# Mutating a nanobody against an HTH cro/C1-type domain-containing protein

The target is an HTH cro/C1-type domain-containing protein.

Target sequence: MNNFTEVLDTITRLIDSKKVSNYRIQKDTGVSYGAISELRNGKRKIKNLTLDTAEKLYNYQKQIDKENE

Starting nanobody, numbered sequentially rather than by an antibody scheme: EVQLVESGGGVVQPGGSLRLSCAASGFTFSSYTMYWYRQAAGIERELIAYIFSSGSAFYVDSVKGRFTISRDNSENTMYLQMNSLRAEDTGLYYCARPQDSGTTLAGILTANYHWGQGTLVTVSS

Co-folded model of the target and the binder:
Amino acid sequence: MNNFTEVLDTITRLIDSKKVSNYRIQKDTGVSYGAISELRNGKRKIKNLTLDTAEKLYNYQKQIDKENE
Amino acid sequence: EVQLVESGGGVVQPGGSLRLSCAASGFTFSSYTMYWYRQAAGIERELIAYIFSSGSAFYVDSVKGRFTISRDNSENTMYLQMNSLRAEDTGLYYCARPQDSGTTLAGILTANYHWGQGTLVTVSS
């Protein structure tokens, strides 16, 4: 059972995207630039994000998805 | 003080339905991921569903398609609609919130939680 596949896949799309800068993510979500940089350079794994941080990034990517529909 | 109060449990026949409620107070409910766990006699508590502040809901396979978690942030209340109940669903149902803001995705099953007192669900003929 993989309760977190949707959350992990969604955040992965945000982290792998070149369309949104670390600065813009910080400004729009409040997640620190450093945390986003560590995710993007592989120093930090998405599964090790706090629930609060994971939710912020998940919701942000889902909002982007809806706007691009 | 964080308080979680479950209600809506009872005795039902197999195939029946119940709706559980979790009334929350003492924290900003709308900012938290909320959880339903259950515990059968002699067994450790089992995660069954959780819901992000946004309303995005997630389920373990054993309840998927039968249970629906929802929340009303304006009423500080989370719900669990349980349909097609089976004898193995019998147990004490708890709502939960993580105690620590540092709980990670990987750590959900081992985290410390604030728990309610539980509401008993008994599925028997």

All structures and binding effects here are computed predictions, and none is measured.

## The CDR2 edge and the CDR3 loop

Q: Binder Ser56 grazes target Tyr58, while Gly107 makes no steady contact. Is alanine in place of Ser56, with aspartate in place of Gly107, predicted to be enhancing, neutral or detrimental?

A: Neutral, so the starting design remains the parent sequence. Neither new residue holds a contact, and binder Ser54 loses its hydrogen bond to target Asn59, which suggests that bond is dispensable.

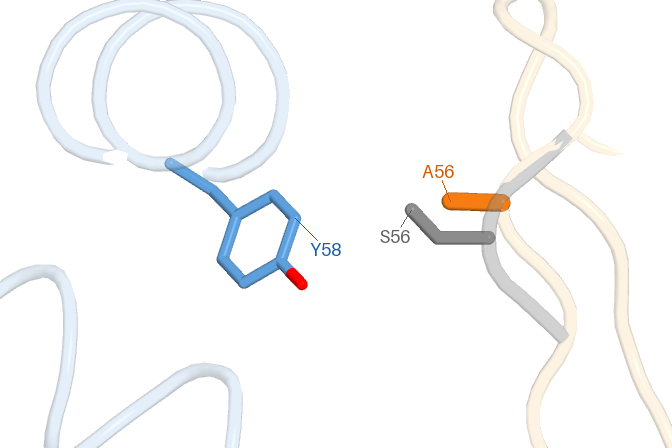
Alanine in place of Ser56 near target Tyr58, with the old side chain gray, the new orange and target residues blue. Only one of the repeated predictions is pictured each time, with dashes for its possible hydrogen bonds; the text goes by what most predictions agree on, which may be fewer bonds.

Q: Binder Leu105 packs against target Val7, Lys47, Leu51 and Ala54 and pairs backbones with Leu49; binder Ile108 meets target Phe4 and Leu51. What does tryptophan in place of both do to binding?

A: It greatly weakens predicted binding, and no reliable pose emerges. The rings are probably too bulky here, though neither mutation is tested alone.

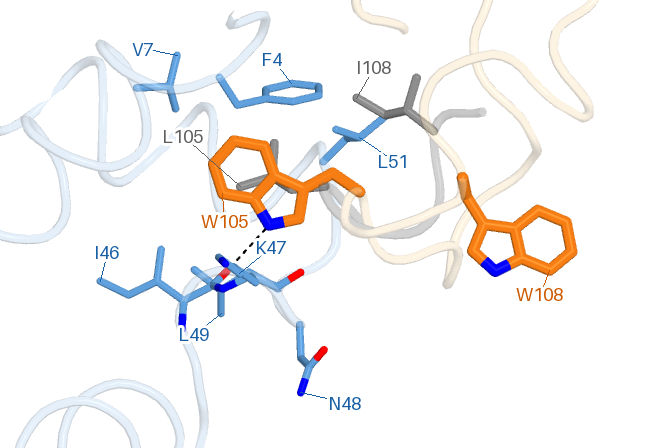
Tryptophans in place of Leu105 and Ile108, with target Phe4, Val7, Lys47 and Leu51.

Q: Were the binder to carry just isoleucine in place of that same Leu105, how would it fare?

A: Likely better, and this variant becomes the parent sequence. Ile105 packs against target Phe4, Leu8, Lys47 and Ala54, with backbone hydrogen bonds to both Lys47 and Leu49. Branching nearer the backbone may fit this hydrophobic site better. Elsewhere, binder Ser54 trades its bond to target Asn59 for a backbone bond to Glu55, and binder Thr33 loses its bond to that glutamate.

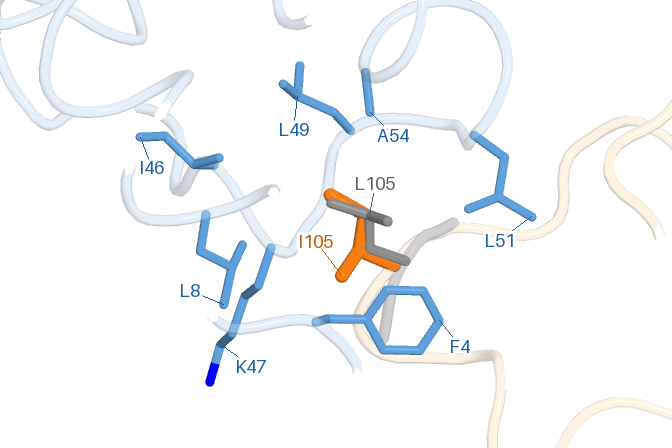
Isoleucine in place of Leu105, with target Phe4, Leu8, Lys47, Leu49 and Ala54.

Q: Binder Thr103 rests on target Leu51 and shares a backbone hydrogen bond with it. Is valine in place of Thr103 expected to increase affinity?

A: No; no change is expected, and the parent sequence stays. The similarly shaped valine keeps both contacts, so the hydroxyl seems unnecessary.

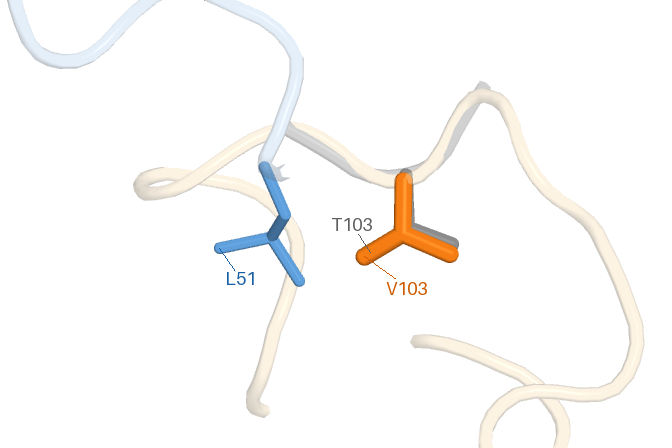
Valine in place of Thr103, with target Leu51.

## CDR2 and its neighbors

Q: Binder Ser54 makes a backbone hydrogen bond to target Glu55, and binder Ser56 brushes target Tyr58 and Asn59. Is predicted binding better with asparagine in place of Ser54 and histidine in place of Ser56?

A: No, about the same, and neither is kept. Asn54 bonds to target Asn59 instead, and His56 lies against target Tyr58. These gains may merely offset the lost bond.

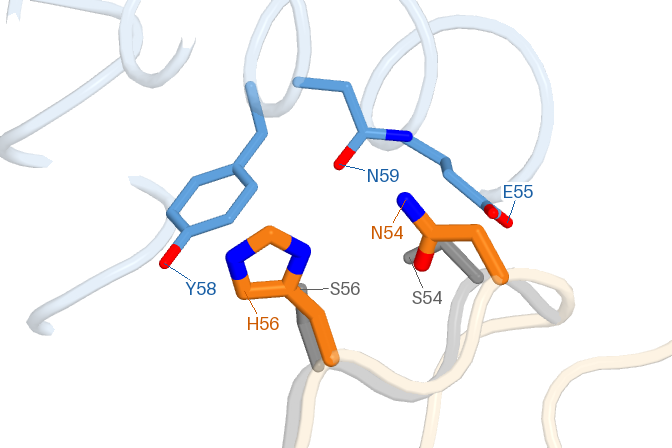
Asparagine and histidine in place of Ser54 and Ser56, with target Glu55, Tyr58 and Asn59.

Q: Tyr35, in CDR1, lightly touches target Phe4 and Leu51. Is asparagine in place of Tyr35 enhancing, neutral or detrimental?

A: Detrimental, by prediction. Asn35 makes no steady contact, and binder Phe52 loses its packing against target Tyr58. The Tyr35 ring may help support the binding surface.

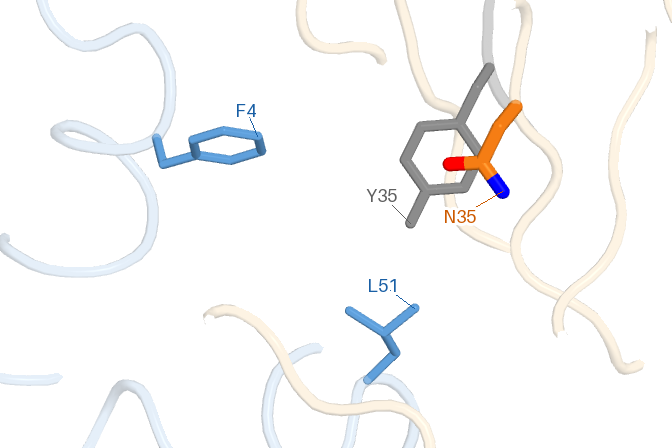
Asparagine in place of Tyr35, with target Phe4 and Leu51.

Q: Binder Phe52 lies against target Val7, Glu55 and Tyr58, and binder Ser54 bonds to that glutamate. What does arginine in place of Phe52, with glycine in place of Ser54, do to binding?

A: It weakens predicted binding. Arg52 forms salt bridges with target Asp52 and Glu55, but the pose shifts, Gly54 holds no contact, and binder Ser53 loses both bonds to target Glu55. The new charge pairs apparently cannot repay these losses.

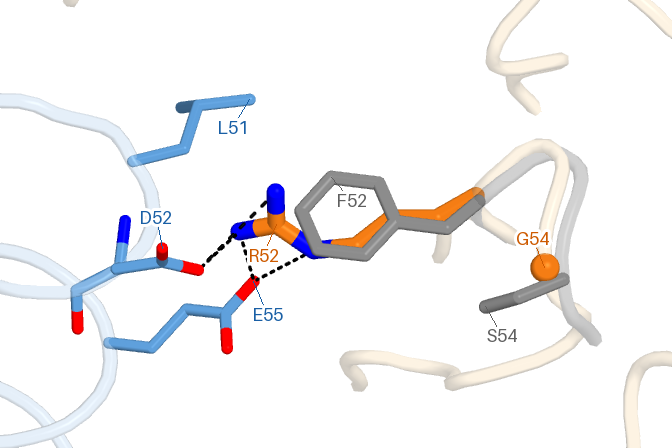
Arginine and glycine in place of Phe52 and Ser54, with target Leu51, Asp52 and Glu55 and the old binder overlaid on the new pose.

Q: Were the binder to carry leucine in place of Ser56, which skims target Tyr58 and Asn59, how would it fare?

A: Likely worse than the parent sequence. Leu56 packs against target Tyr58, as histidine did in a neutral variant, so the contacts do not explain the decline.

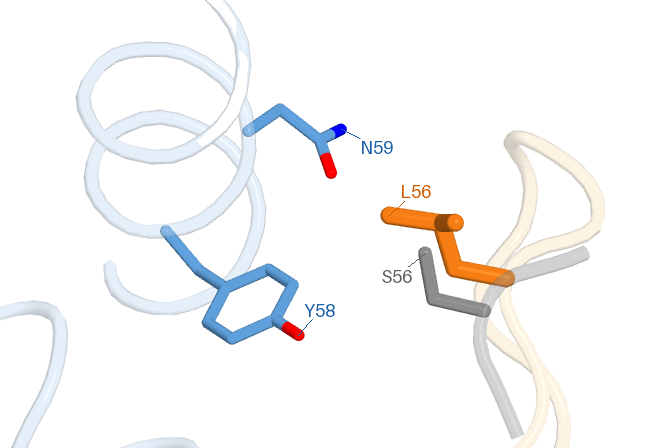
Leucine in place of Ser56, with target Tyr58 and Asn59.

Q: Is tyrosine in place of Phe52, the ring against target Val7, Glu55 and Tyr58, expected to increase affinity?

A: No; a large decrease is expected, with no dependable pose. The site may lack room for the hydroxyl, or bury it without a partner.

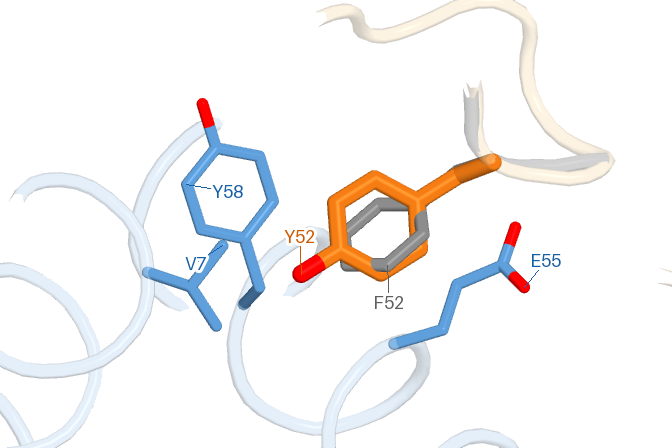
Tyrosine in place of Phe52, overlaid on the earlier pose with target Val7, Glu55 and Tyr58.

## Around target Phe4 and Glu55

Q: Binder Tyr50 contacts target Asn3 and Phe4, while binder Thr104 contacts target Asn48 and Leu49. Is binding better with valine in place of Tyr50 and methionine in place of Thr104?

A: No, it is predicted to be far worse, and the binder cannot be placed with confidence. Lost aromatic packing or crowding by the longer methionine could be responsible.

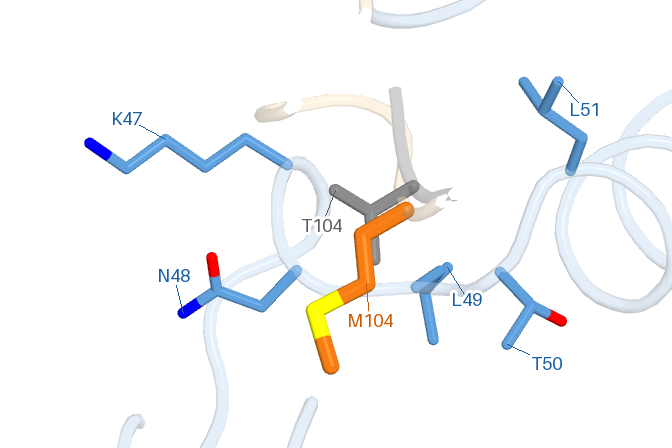
Methionine in place of Thr104, with target Lys47 through Leu51.

Q: Binder Ile105 sits among target Phe4, Leu8, Lys47 and Ala54, and binder Leu109 grazes target Asn3. Is glutamine in place of Ile105, with methionine in place of Leu109, enhancing, neutral or detrimental?

A: Strongly detrimental in the prediction, which yields no trustworthy pose. A polar amide in a hydrophobic site is a plausible cause, although methionine may contribute.

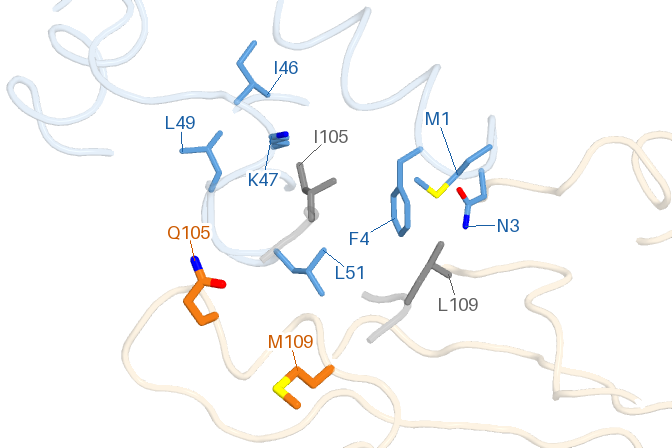
Glutamine and methionine in place of Ile105 and Leu109, overlaid on the earlier pose with target Asn3, Phe4, Lys47 and Leu49.

Q: What does histidine in place of Phe52, which covers target Val7, Glu55 and Tyr58, do to binding?

A: It sharply weakens modelled binding. In a shifted pose, His52 touches only target Glu55. It and binder Tyr50 hydrogen-bond to that glutamate, while binder Ser53 and Ser54 let go. The smaller, polar ring probably cannot replace phenylalanine's hydrophobic packing.

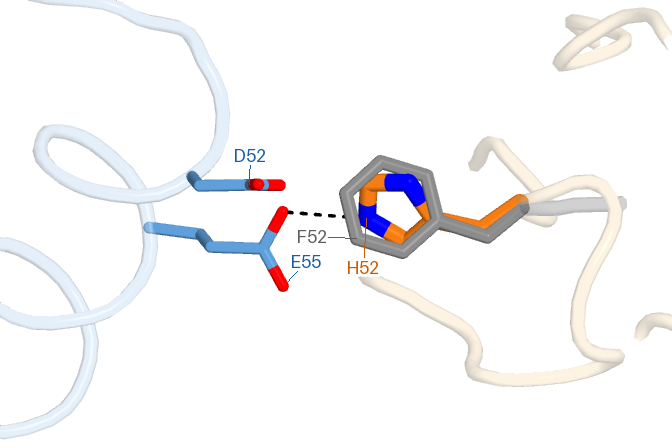
Histidine in place of Phe52, with target Asp52 and Glu55 and the old binder overlaid on the new pose.

Q: Were the binder to carry leucine in place of Tyr50, which leans on target Asn3 and Phe4, how would it fare?

A: Likely worse. Leu50 retains only target Phe4. Binder Phe52 exchanges target Val7 and Tyr58 for Leu51, and binder Ser53 loses its backbone bond to target Glu55. Tyrosine may therefore help position the rest of CDR2.

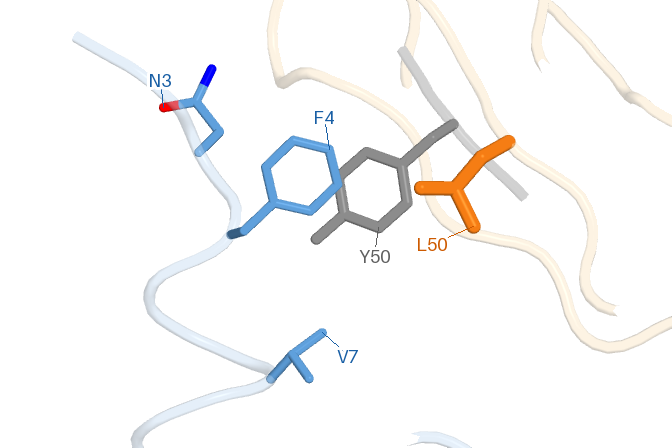
Leucine in place of Tyr50, with target Asn3, Phe4 and Val7.

## Around target Asp52 and Tyr58

Q: Ser101, in CDR3, has no steady target contact. Is arginine in place of Ser101 expected to increase affinity?

A: Yes, an increase is expected, and Arg101 joins Ile105 in the parent sequence. It forms a salt bridge with target Asp52. The long, positive side chain presumably helps by reaching this acid without sacrificing an existing contact.

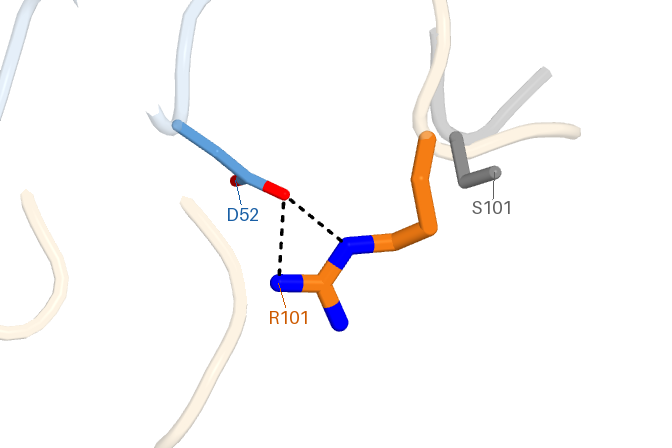
Arginine in place of Ser101, with target Asp52.

Q: Binder Phe58 packs against target Glu6, Val7 and Tyr58. Is binding better with tyrosine in place of Phe58?

A: No, it is computed to be far worse. The new ring keeps target Val7 and Tyr58 and hydrogen-bonds to the latter, but loses Glu6. That bond may not repay the lost packing and the cost of stripping water from the hydroxyl.

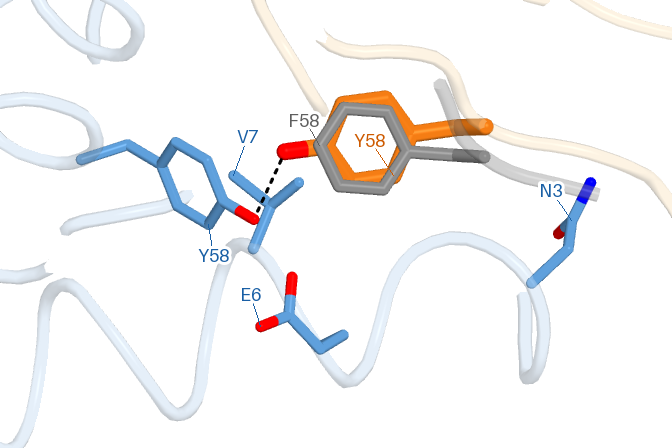
Tyrosine in place of Phe58, with target Asn3, Glu6, Val7 and Tyr58.

Q: Binder Phe58 has those same contacts, and Thr103 rests on target Leu51. Is isoleucine in place of Phe58, with asparagine in place of Thr103, enhancing, neutral or detrimental?

A: Highly detrimental, by prediction. Ile58 meets target Asn3, Val7 and Tyr58 but not Glu6, and Asn103 keeps only the backbone bond to target Leu51. Lost packing at either position may outweigh contacts gained elsewhere.

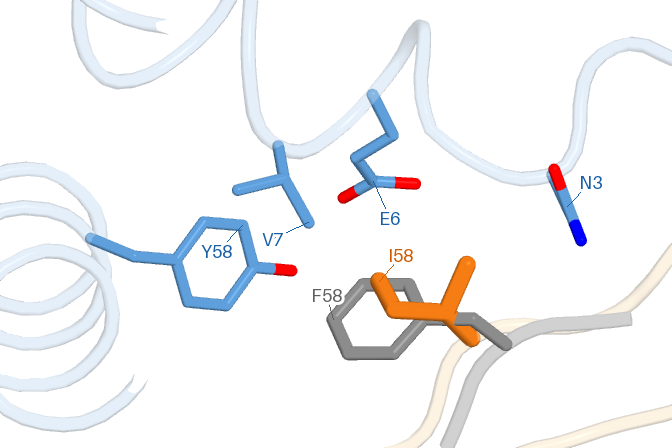
Isoleucine in place of Phe58, with target Asn3, Glu6, Val7 and Tyr58.

Q: Ser31, in CDR1, just reaches target Asp52. What does asparagine in place of Ser31 do to binding?

A: It weakens predicted binding. Asn31 makes the same faint contact, which leaves the result unexplained.

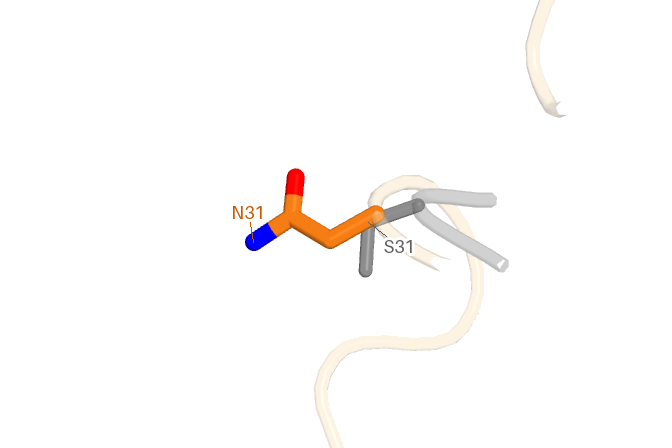
Asparagine in place of Ser31, with no target residue near enough to draw.

Q: Were the binder to carry threonine in place of Phe52, the partner of target Val7, Glu55 and Tyr58, how would it fare?

A: Likely far worse. Thr52 only grazes target Glu55, and the pose shifts. Binder Ser53 loses its bonds to that glutamate, and binder Tyr50 its bond to the backbone of target Asn3. As with the other replacements, phenylalanine seems necessary to seat the loop.

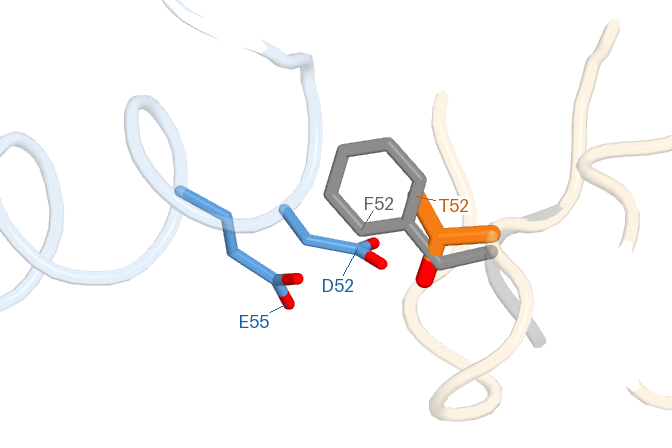
Threonine in place of Phe52, with target Asp52 and Glu55 and the old binder overlaid on the new pose.

## CDR3 beside target Thr50

Q: Binder Pro98 has no steady contact, and Gly102 brushes target Thr50. Is leucine in place of Pro98, with lysine in place of Gly102, expected to increase affinity?

A: Yes, a large increase is expected, and both are kept. Leu98 grazes target Leu51, and Lys102 grazes target Thr50. Binder Leu109 gains packing against target Phe4, while binder Thr103 loses its packing against target Leu51. These modest changes hardly explain the gain. Replacing proline and glycine may reshape the loop, but neither mutation can be credited alone.

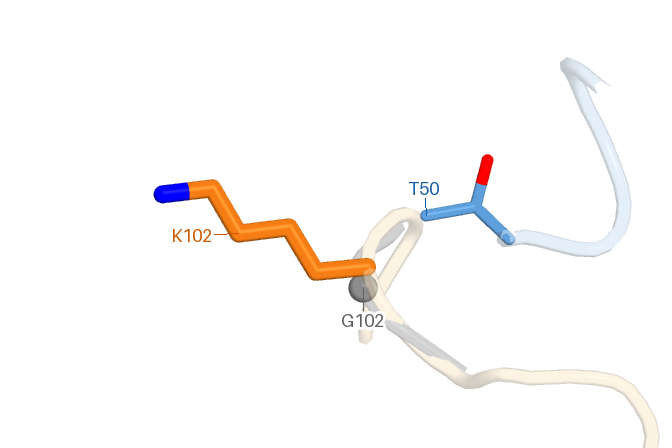
Lysine in place of Gly102, with target Thr50.

## The whole interface

The best design carries Leu98, Arg101, Lys102 and Ile105. It has a confidently modelled interface and is predicted to bind far better than the start.

Its sequence: EVQLVESGGGVVQPGGSLRLSCAASGFTFSSYTMYWYRQAAGIERELIAYIFSSGSAFYVDSVKGRFTISRDNSENTMYLQMNSLRAEDTGLYYCARLQDRKTTIAGILTANYHWGQGTLVTVSS

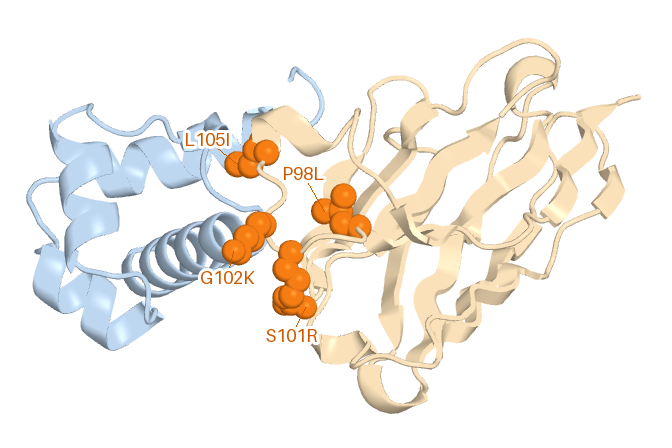
The final complex, with the target pale blue, the binder pale orange and the mutated side chains as orange spheres.

In CDR2, the predictions favor tyrosine at 50 against target Phe4, and phenylalanines at 52 and 58 against target Val7 and Tyr58. Binder Ser53 and Ser54 supply hydrogen bonds to target Glu55.

In CDR3, they favor isoleucine at 105 in the hydrophobic site, arginine at 101 opposite target Asp52, and Leu98 together with Lys102. Binder positions 103, 105 and 106 pair backbones with target Leu51, Leu49 and Lys47, while nonpolar binder Ile108 and Leu109 cover target Phe4.

The predictions disfavor replacing either phenylalanine, even with tyrosine, shrinking binder Tyr35 or Tyr50, and placing leucine at 56 or asparagine at 31. Bulky or polar residues at 105 also look risky, though they appear only in paired mutations. A new salt bridge or hydrogen bond seems most useful when the existing packing survives.